Scientist: The target is a PepSY domain-containing protein from Pseudomonadota: MIDEQTALAIARAEAQALGWAFGEPVEAVLRRRRSWFGKLEDRGQWKIRTNAMALGTCAWFVIDASDGRILEKGYVPR

The starting antibody Fv is: VH: EVQLVESGGGLVQPGGSLRLSCAASGFDFSFAAMNWVRQAPGKGLEWVGQIESEYYNYTTHYAESVKGRFTISRDDSKNSLYLQMNSLKTEDTAVYYCARISMWEDYRWYWGQGTTVTVSS VL: DIVMTQTPLSLSVTPGQPASISCKSSQSLVDEEGETYLNWVLQKPGQSPQRLIYEASNRDSGVPDRFSGSGSGTDFTLKISRVEAEDVGVYYCMQIYQGYTFGQGTKLEIK

Predicted starting complex, target first:
Amino acid sequence: MIDEQTALAIARAEAQALGWAFGEPVEAVLRRRRSWFGKLEDRGQWKIRTNAMALGTCAWFVIDASDGRILEKGYVPR
Amino acid sequence: EVQLVESGGGLVQPGGSLRLSCAASGFDFSFAAMNWVRQAPGKGLEWVGQIESEYYNYTTHYAESVKGRFTISRDDSKNSLYLQMNSLKTEDTAVYYCARISMWEDYRWYWGQGTTVTVSS
Amino acid sequence: DIVMTQTPLSLSVTPGQPASISCKSSQSLVDEEGETYLNWVLQKPGQSPQRLIYEASNRDSGVPDRFSGSGSGTDFTLKISRVEAEDVGVYYCMQIYQGYTFGQGTKLEIK
Repeated sequence: MIDEQTALAIARAEAQALGWAFGEPVEAVLRRRRSWFGKLEDRGQWKIRTNAMALGTCAWFVIDASDGRILEKGYVPR
Repeated sequence: EVQLVESGGGLVQPGGSLRLSCAASGFDFSFAAMNWVRQAPGKGLEWVGQIESEYYNYTTHYAESVKGRFTISRDDSKNSLYLQMNSLKTEDTAVYYCARISMWEDYRWYWGQGTTVTVSS
Repeated sequence: DIVMTQTPLSLSVTPGQPASISCKSSQSLVDEEGETYLNWVLQKPGQSPQRLIYEASNRDSGVPDRFSGSGSGTDFTLKISRVEAEDVGVYYCMQIYQGYTFGQGTKLEIK
């Protein structure tokens, strides 16, 4: 399972490749996924948000904690 | 903005078949789990089924009432979700909604406007 | 399957008065980490459903603060402190703990 620092590095690299601002502070929260049958899976998802304490430009990411794949992402410019 | 537009509804006789489509835009369709939900006239919402993203190997799940008769598929290159309905019954008469789930928004559902299926002699 | 039971199935409310809707699940919707898998959605006349409350008590962005959700385990409540004309529609509780199940719906009307 990847740790917070690895997840942040993946998100930052993706933002850089996309030309998205990656503003501080950055919030990262680990959430576990539920299977269809209601069982918490061993793996989780990192939810990452930039510029977390202010209104304005924000990038966000959902990253698989087991392999580091980006599952969901978005960008709010300004 | 997220948009989901259903099409393909119509009138069909019991035992017939119909294929519904849902065109998606405003989000990365390939990462989204996609759902069909229906609402019979004057009745409540009933979940029909889900197809997961490629990450979860396009795994499908169905309500017991439709299992074996309905098949959900998707074409990520066309941002499209499909519902193949076979062996239709009068109980399948409903407005059918396409729905997207966002993990970022704590499993918030985005809904289309629906397409009407009427199964009648 | 988890059964969701709403009461009442219909409400007729004078504008400005409170409304309360109960939802009971056939099993707990709270996981080992304390997360609650209960949403409230509203379907206004002629519209698609929209989420109001997630995780039993969190208002979605843009939802007026006259809406509040509470409850845990198997018993949940949606309250509207002062009903307005724009609040008419059918309210559903929805579990996302194990698959997806909607309650029967509660129709809110203005008296």

All structures and binding outcomes here are computed predictions, not measurements.

Numbering each chain sequentially, the first candidate is light-chain G99L in CDR-L3, where glycine just grazes target Trp36. What happens?

Colleague: Predicted binding is about the same, so the start remains our reference. Leucine rests against Trp36, but heavy-chain Trp47 and light-chain Tyr100 lose their contacts with it, which suggests an even trade.

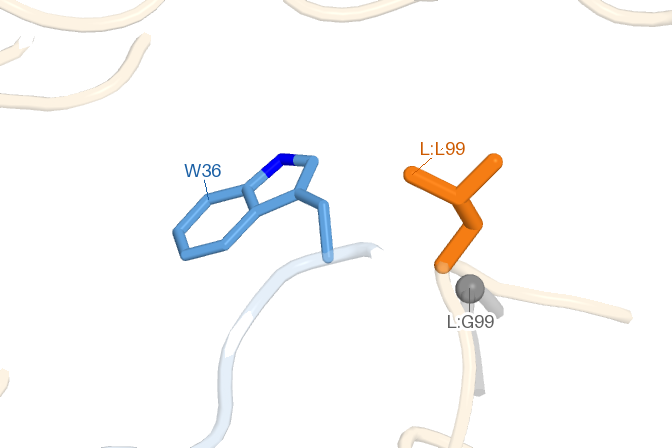
Light-chain G99L beside target Trp36, with the old side chain gray, the new one orange and the target blue. Only one of the repeated predictions is pictured each time, with dashes for its possible hydrogen bonds; a bond that most other predictions lack is treated as absent in the text.

Scientist: What about heavy-chain W104N in CDR-H3? The tryptophan lies against target Lys47, Ile48, Arg49, Trp60 and Val62, with backbone hydrogen bonds to Lys47 and Glu72.

Colleague: It is predicted to bind more weakly, and we drop it. No reliable pose emerges, but asparagine is probably too small and polar to cover that patch of the target's strands.

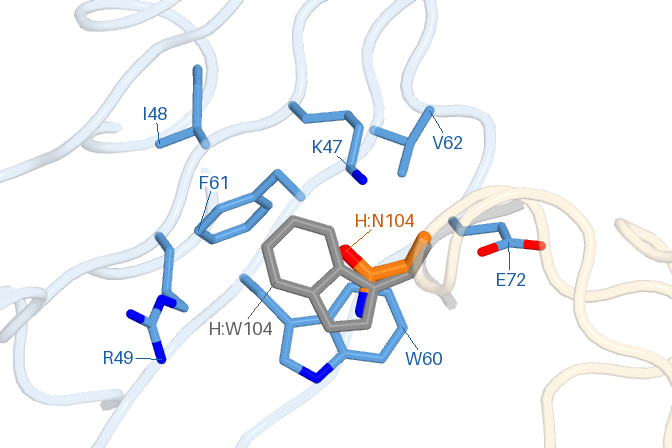
Heavy-chain W104N among target Lys47, Arg49, Trp60 and Val62.

Scientist: Suppose we pair light-chain E32I and E55W? Glu32 in CDR-L1 touches target Leu40, and Glu55 in CDR-L2 forms a salt bridge with target Arg31.

Colleague: The pair is predicted to impair binding, so both glutamates stay. The new contacts are uncertain. Removing negative charges beside an arginine-rich stretch may hurt, though neither replacement can be blamed alone.

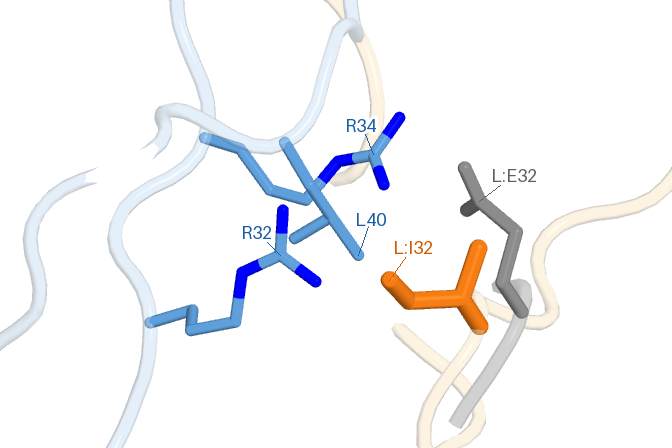
Light-chain E32I, overlaid on the reference pose, near target Arg32, Arg34 and Leu40.

Scientist: And heavy-chain W104F, at the tryptophan covering the target's strands around Trp60?

Colleague: Predicted binding is stronger, and this becomes the reference. Phenylalanine keeps both backbone hydrogen bonds and sits against target Lys47, Arg49, Trp60 and Val62. Given the asparagine result, the site seems to favor an aromatic ring. The smaller ring may fit more easily, although the contacts don't explain the gain.

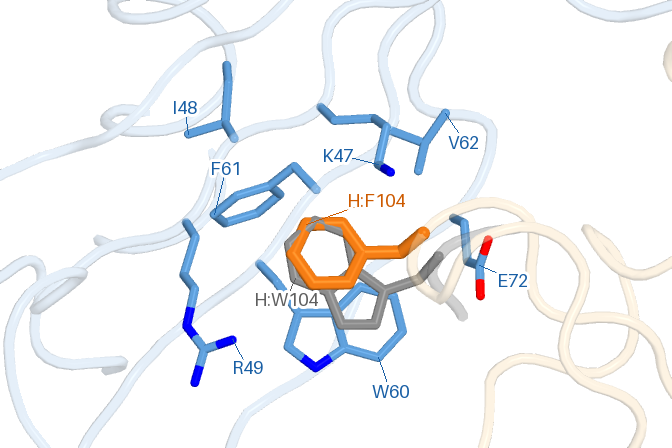
Heavy-chain W104F with target Lys47, Arg49, Trp60, Val62 and Glu72.

Scientist: Heavy-chain Gln50 in CDR-H2 leans on target Trp36. What does Q50L do?

Colleague: It leaves predicted binding essentially unchanged, and we keep glutamine. Leucine meets the same tryptophan, so that contact apparently doesn't need an amide.

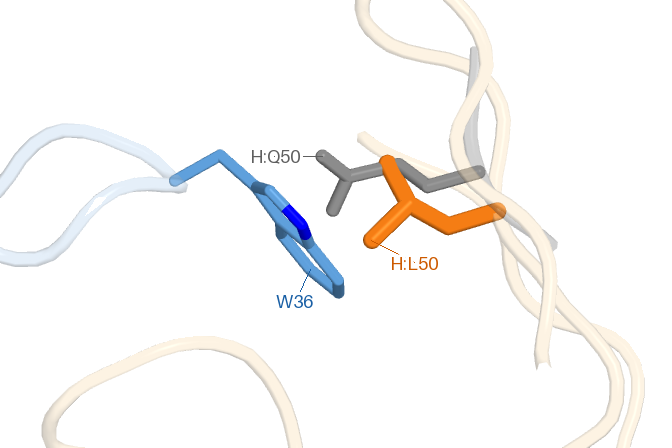
Heavy-chain Q50L next to target Trp36.

Scientist: How about heavy-chain F31H in CDR-H1, where phenylalanine contacts target Ile70 and Leu71?

Colleague: The candidate is predicted to bind about as tightly as the reference, which stands. Histidine retains only the Leu71 contact, suggesting that touching Ile70 adds little.

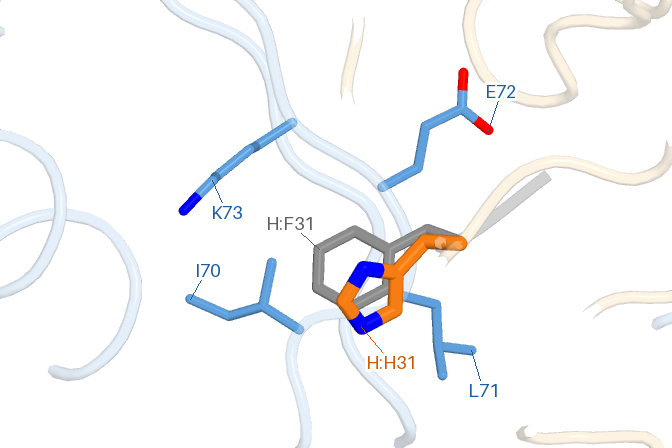
Heavy-chain F31H alongside target Ile70, Leu71, Glu72 and Lys73.

Scientist: Take heavy-chain Y56D with light-chain Q98L. Tyr56 in CDR-H2 lies against target Arg33 and hydrogen-bonds to it, while Gln98 in CDR-L3 touches target Phe37.

Colleague: Predicted binding hardly moves, and neither is kept. Leucine still touches Phe37. Aspartate forms salt bridges with target Arg33 and Arg43, but heavy-chain Glu52 loses its own to Arg33, so the new charge may largely take over an existing role.

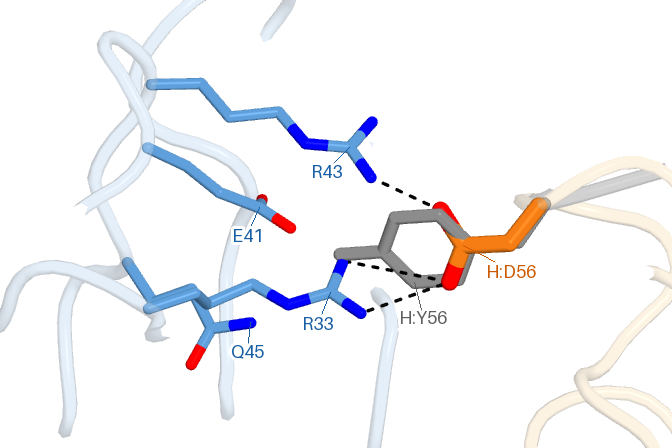
Heavy-chain Y56D near target Arg33, Glu41, Arg43 and Gln45.

Scientist: What of light-chain E32F, at the glutamate touching target Leu40?

Colleague: It is predicted to bind far more weakly, so we set it aside. There is no dependable pose to inspect. Both candidates with a hydrophobic residue here fare poorly, so I suspect that charge matters near the target's basic loop, or that the ring crowds it.

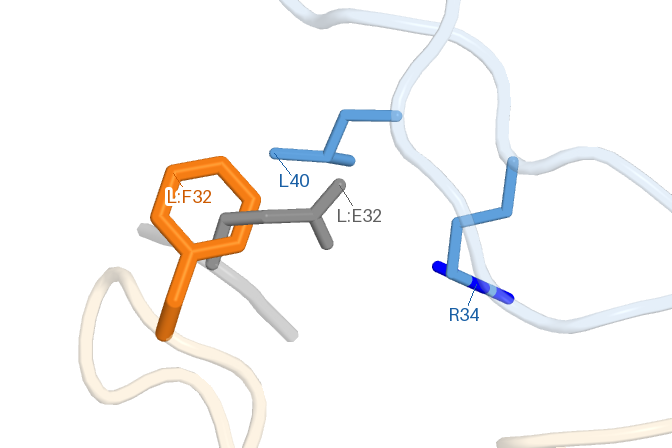
Light-chain E32F with target Arg34 and Leu40.

Scientist: Light-chain Tyr37 in CDR-L1 rests against target Arg34. What follows from Y37F?

Colleague: Predicted binding is weaker, and tyrosine stays. The ring still meets Arg34, but heavy-chain Tyr55 loses its hydrogen bond to target Arg43. Heavy-chain Gln50 and light-chain Glu32 also part from target Trp36 and Leu40, respectively. The hydroxyl may help position the target's loop.

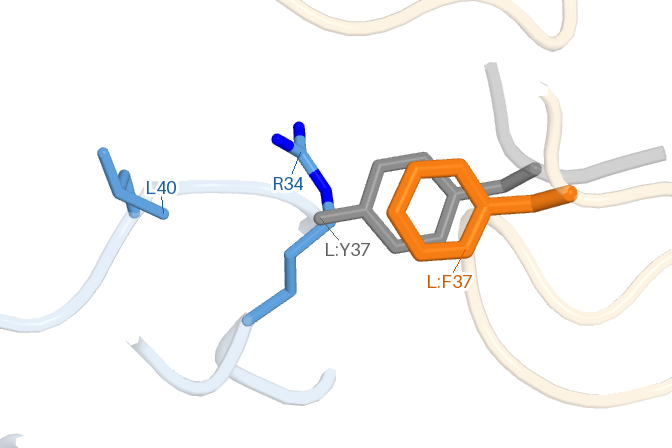
Light-chain Y37F beside target Arg34 and Leu40.

Scientist: Now consider heavy-chain M103F with light-chain D31M. Met103 in CDR-H3 contacts target Val62 and Leu71, with a backbone hydrogen bond to Glu72. Asp31 in CDR-L1 only brushes target Arg34 and Leu40.

Colleague: This candidate is predicted to bind far more tightly, and both replacements enter the reference. Phenylalanine reaches target Arg31, Arg32, Arg33, Gln45, Lys47 and Val62, with backbone bonds to Lys47 and Glu72. Methionine lies along target Gly38, Lys39 and Leu40. Heavy-chain Tyr107 gains a hydrogen bond to the target backbone at Arg34, while light-chain Tyr97 leaves Arg34 and bonds to the backbone at Gly38. Fuller packing along the loop probably helps, but the credit can't be divided between the replacements.

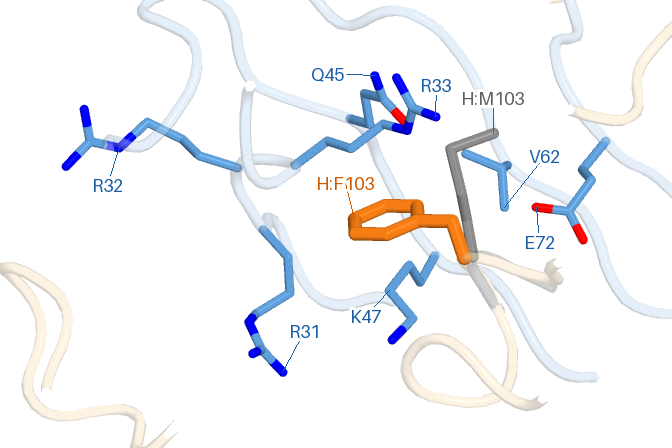
Heavy-chain M103F among target Arg31, Arg32, Arg33, Gln45, Lys47 and Val62.

Scientist: And light-chain E33D in CDR-L1? The glutamate forms a salt bridge with target Arg32 and touches Leu40.

Colleague: There is little change in predicted binding, so the reference holds. The shorter aspartate keeps the Leu40 contact without the bridge, which suggests that this particular bridge is dispensable.

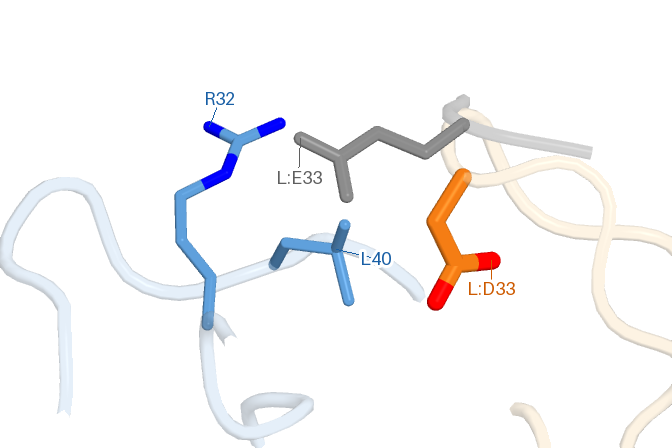
Light-chain E33D near target Arg32 and Leu40.

Scientist: What about heavy-chain F103N and F104V together? The first ring spans the target's loop and strands, and the second covers the patch around target Trp60.

Colleague: Predicted binding is much weaker, and both rings stay. The complex can't be placed with confidence. Smaller side chains presumably leave those surfaces unfilled, though their separate costs are unknown.

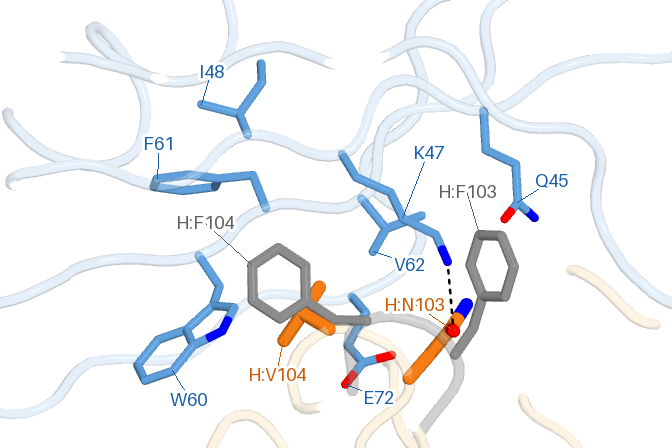
Heavy-chain F103N and F104V with target Gln45, Lys47, Trp60, Val62 and Glu72.

Scientist: Heavy-chain Tyr56 now hydrogen-bonds to target Arg33, Glu41 and Gln45. How does Y56H fare?

Colleague: Predicted binding is similar, and we retain tyrosine. Histidine lies against Arg33 and Glu41 but hydrogen-bonds only to Glu41. Neighboring heavy-chain Tyr55 picks up bonds to target Arg43 and Gln45, perhaps offsetting losses that include CDR-H3 bonds to target Glu72.

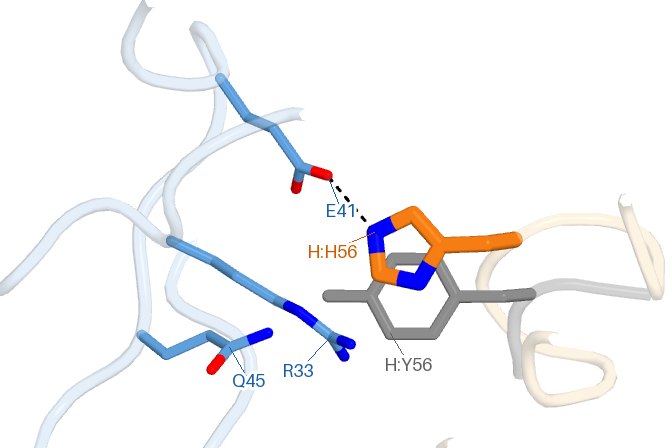
Heavy-chain Y56H beside target Arg33, Glu41 and Gln45.

Scientist: What does light-chain Q98S do, where glutamine meets target Phe37?

Colleague: It is predicted to be neutral and isn't carried forward. Serine exchanges that contact for a hydrogen bond to the backbone of target Trp36, plausibly of similar worth.

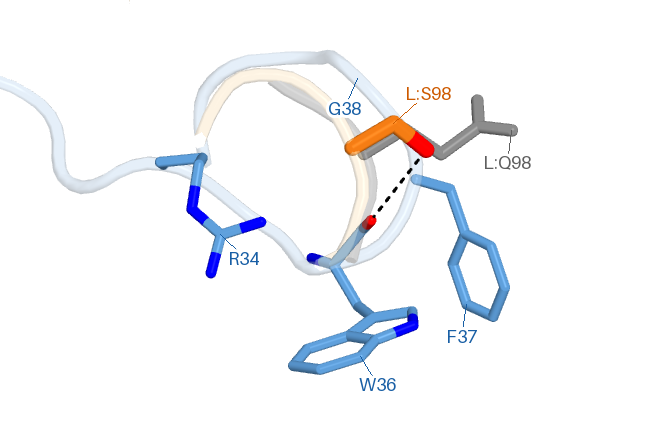
Light-chain Q98S near target Trp36, Phe37 and Gly38.

Scientist: Heavy-chain Ile101 in CDR-H3 has no consistent contact with the target. What about I101M?

Colleague: That is predicted to improve binding, and it joins the reference. Methionine only skims target Arg33, so direct contacts hardly explain it. A flexible, unbranched side chain might let CDR-H3 settle better.

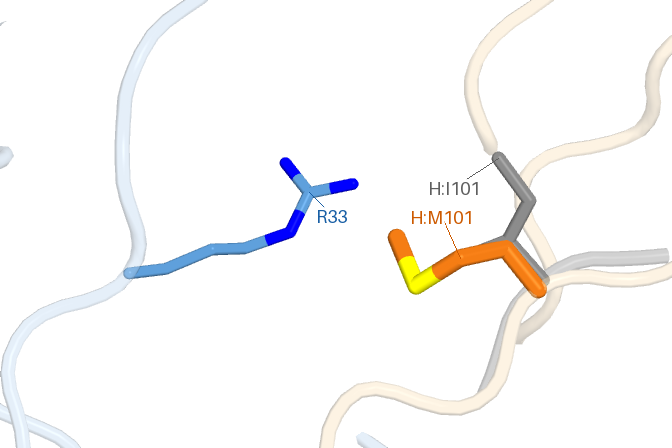
Heavy-chain I101M with target Arg33.

Scientist: And heavy-chain F31L? The phenylalanine currently touches target Leu71 and Glu72.

Colleague: The candidate is predicted to bind more tightly and becomes the reference. Leucine keeps both contacts and adds target Lys73. Since histidine gives no gain in an earlier reference, a branched aliphatic shape may suit this strand better than a flat ring.

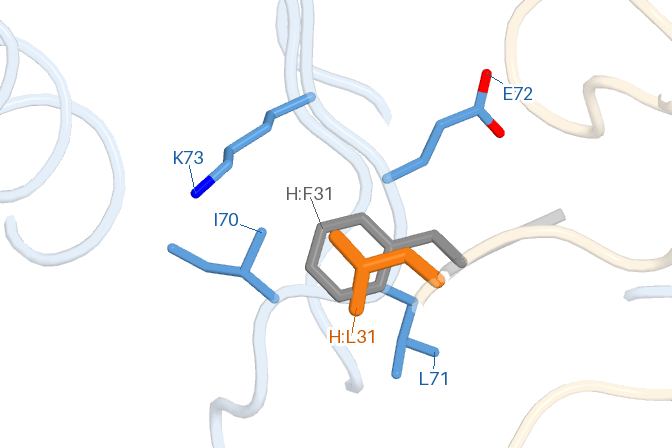
Heavy-chain F31L alongside target Leu71, Glu72 and Lys73.

Scientist: How about light-chain Q98L alone, again at the glutamine against target Phe37?

Colleague: Predicted binding stays level, so glutamine remains. Leucine holds the Phe37 contact, and light-chain Glu32 adds a hydrogen bond to the backbone of target Leu40 without evident benefit. Taken with the serine result, the position looks tolerant.

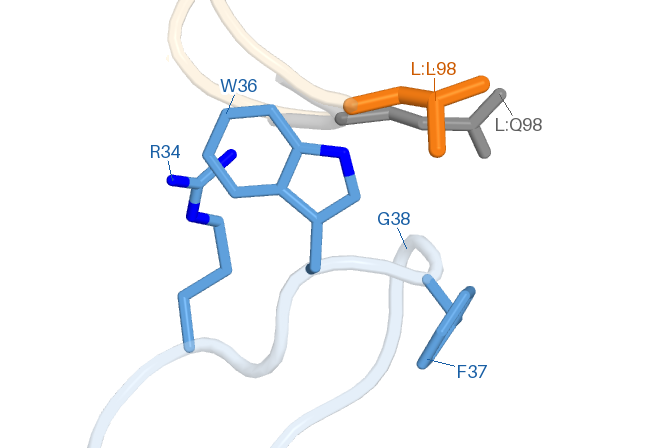
Light-chain Q98L beside target Trp36, Phe37 and Gly38.

Scientist: Which design comes out best overall?

Colleague: The one with heavy-chain F31L, I101M, M103F and W104F plus light-chain D31M. It has a confidently modelled interface and is predicted to bind far more tightly than the start: VH: EVQLVESGGGLVQPGGSLRLSCAASGFDFSLAAMNWVRQAPGKGLEWVGQIESEYYNYTTHYAESVKGRFTISRDDSKNSLYLQMNSLKTEDTAVYYCARMSFFEDYRWYWGQGTTVTVSS VL: DIVMTQTPLSLSVTPGQPASISCKSSQSLVMEEGETYLNWVLQKPGQSPQRLIYEASNRDSGVPDRFSGSGSGTDFTLKISRVEAEDVGVYYCMQIYQGYTFGQGTKLEIK

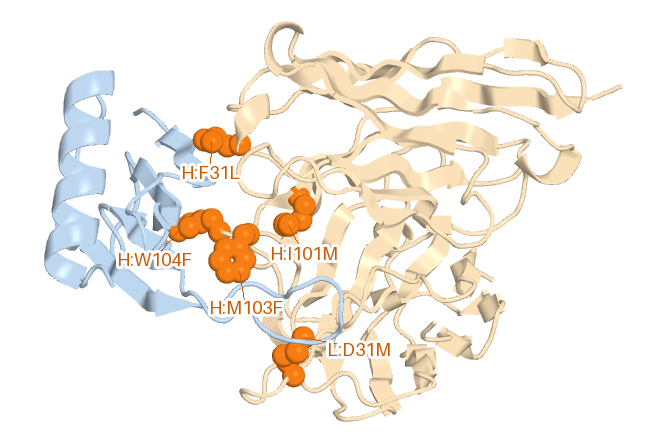
The whole final complex, with the target pale blue, the binder pale orange and side chains that differ from the start as orange spheres.

Scientist: So what does this target want from a binder?

Colleague: The predictions favor phenylalanines at heavy-chain 103 and 104, covering the target from Arg31 through Arg33 across to Trp60 and Val62, with backbone hydrogen bonds to Lys47 and Glu72. Arginine and lysine have long carbon chains, so even a basic surface can accommodate rings. Also favored are heavy-chain Leu31 along the strand at target Leu71, heavy-chain Met101, and light-chain Met31 beside target Leu40, though that methionine is introduced only together with heavy-chain Phe103.

Around this core, the model pairs opposite charges. Heavy-chain Glu52, Asp106 and Arg100 meet target Arg33, Lys47 and Glu72, respectively, and light-chain Glu32 meets target Arg32. Heavy-chain Trp47 and His61 and light-chain Tyr100 surround target Trp36. Heavy-chain 50 and 56 and light-chain 33, 98 and 99 tolerate the replacements tried. The predictions argue against small side chains in place of the CDR-H3 phenylalanines, a bulky hydrophobic residue at light-chain 32, and removing the hydroxyl of light-chain Tyr37.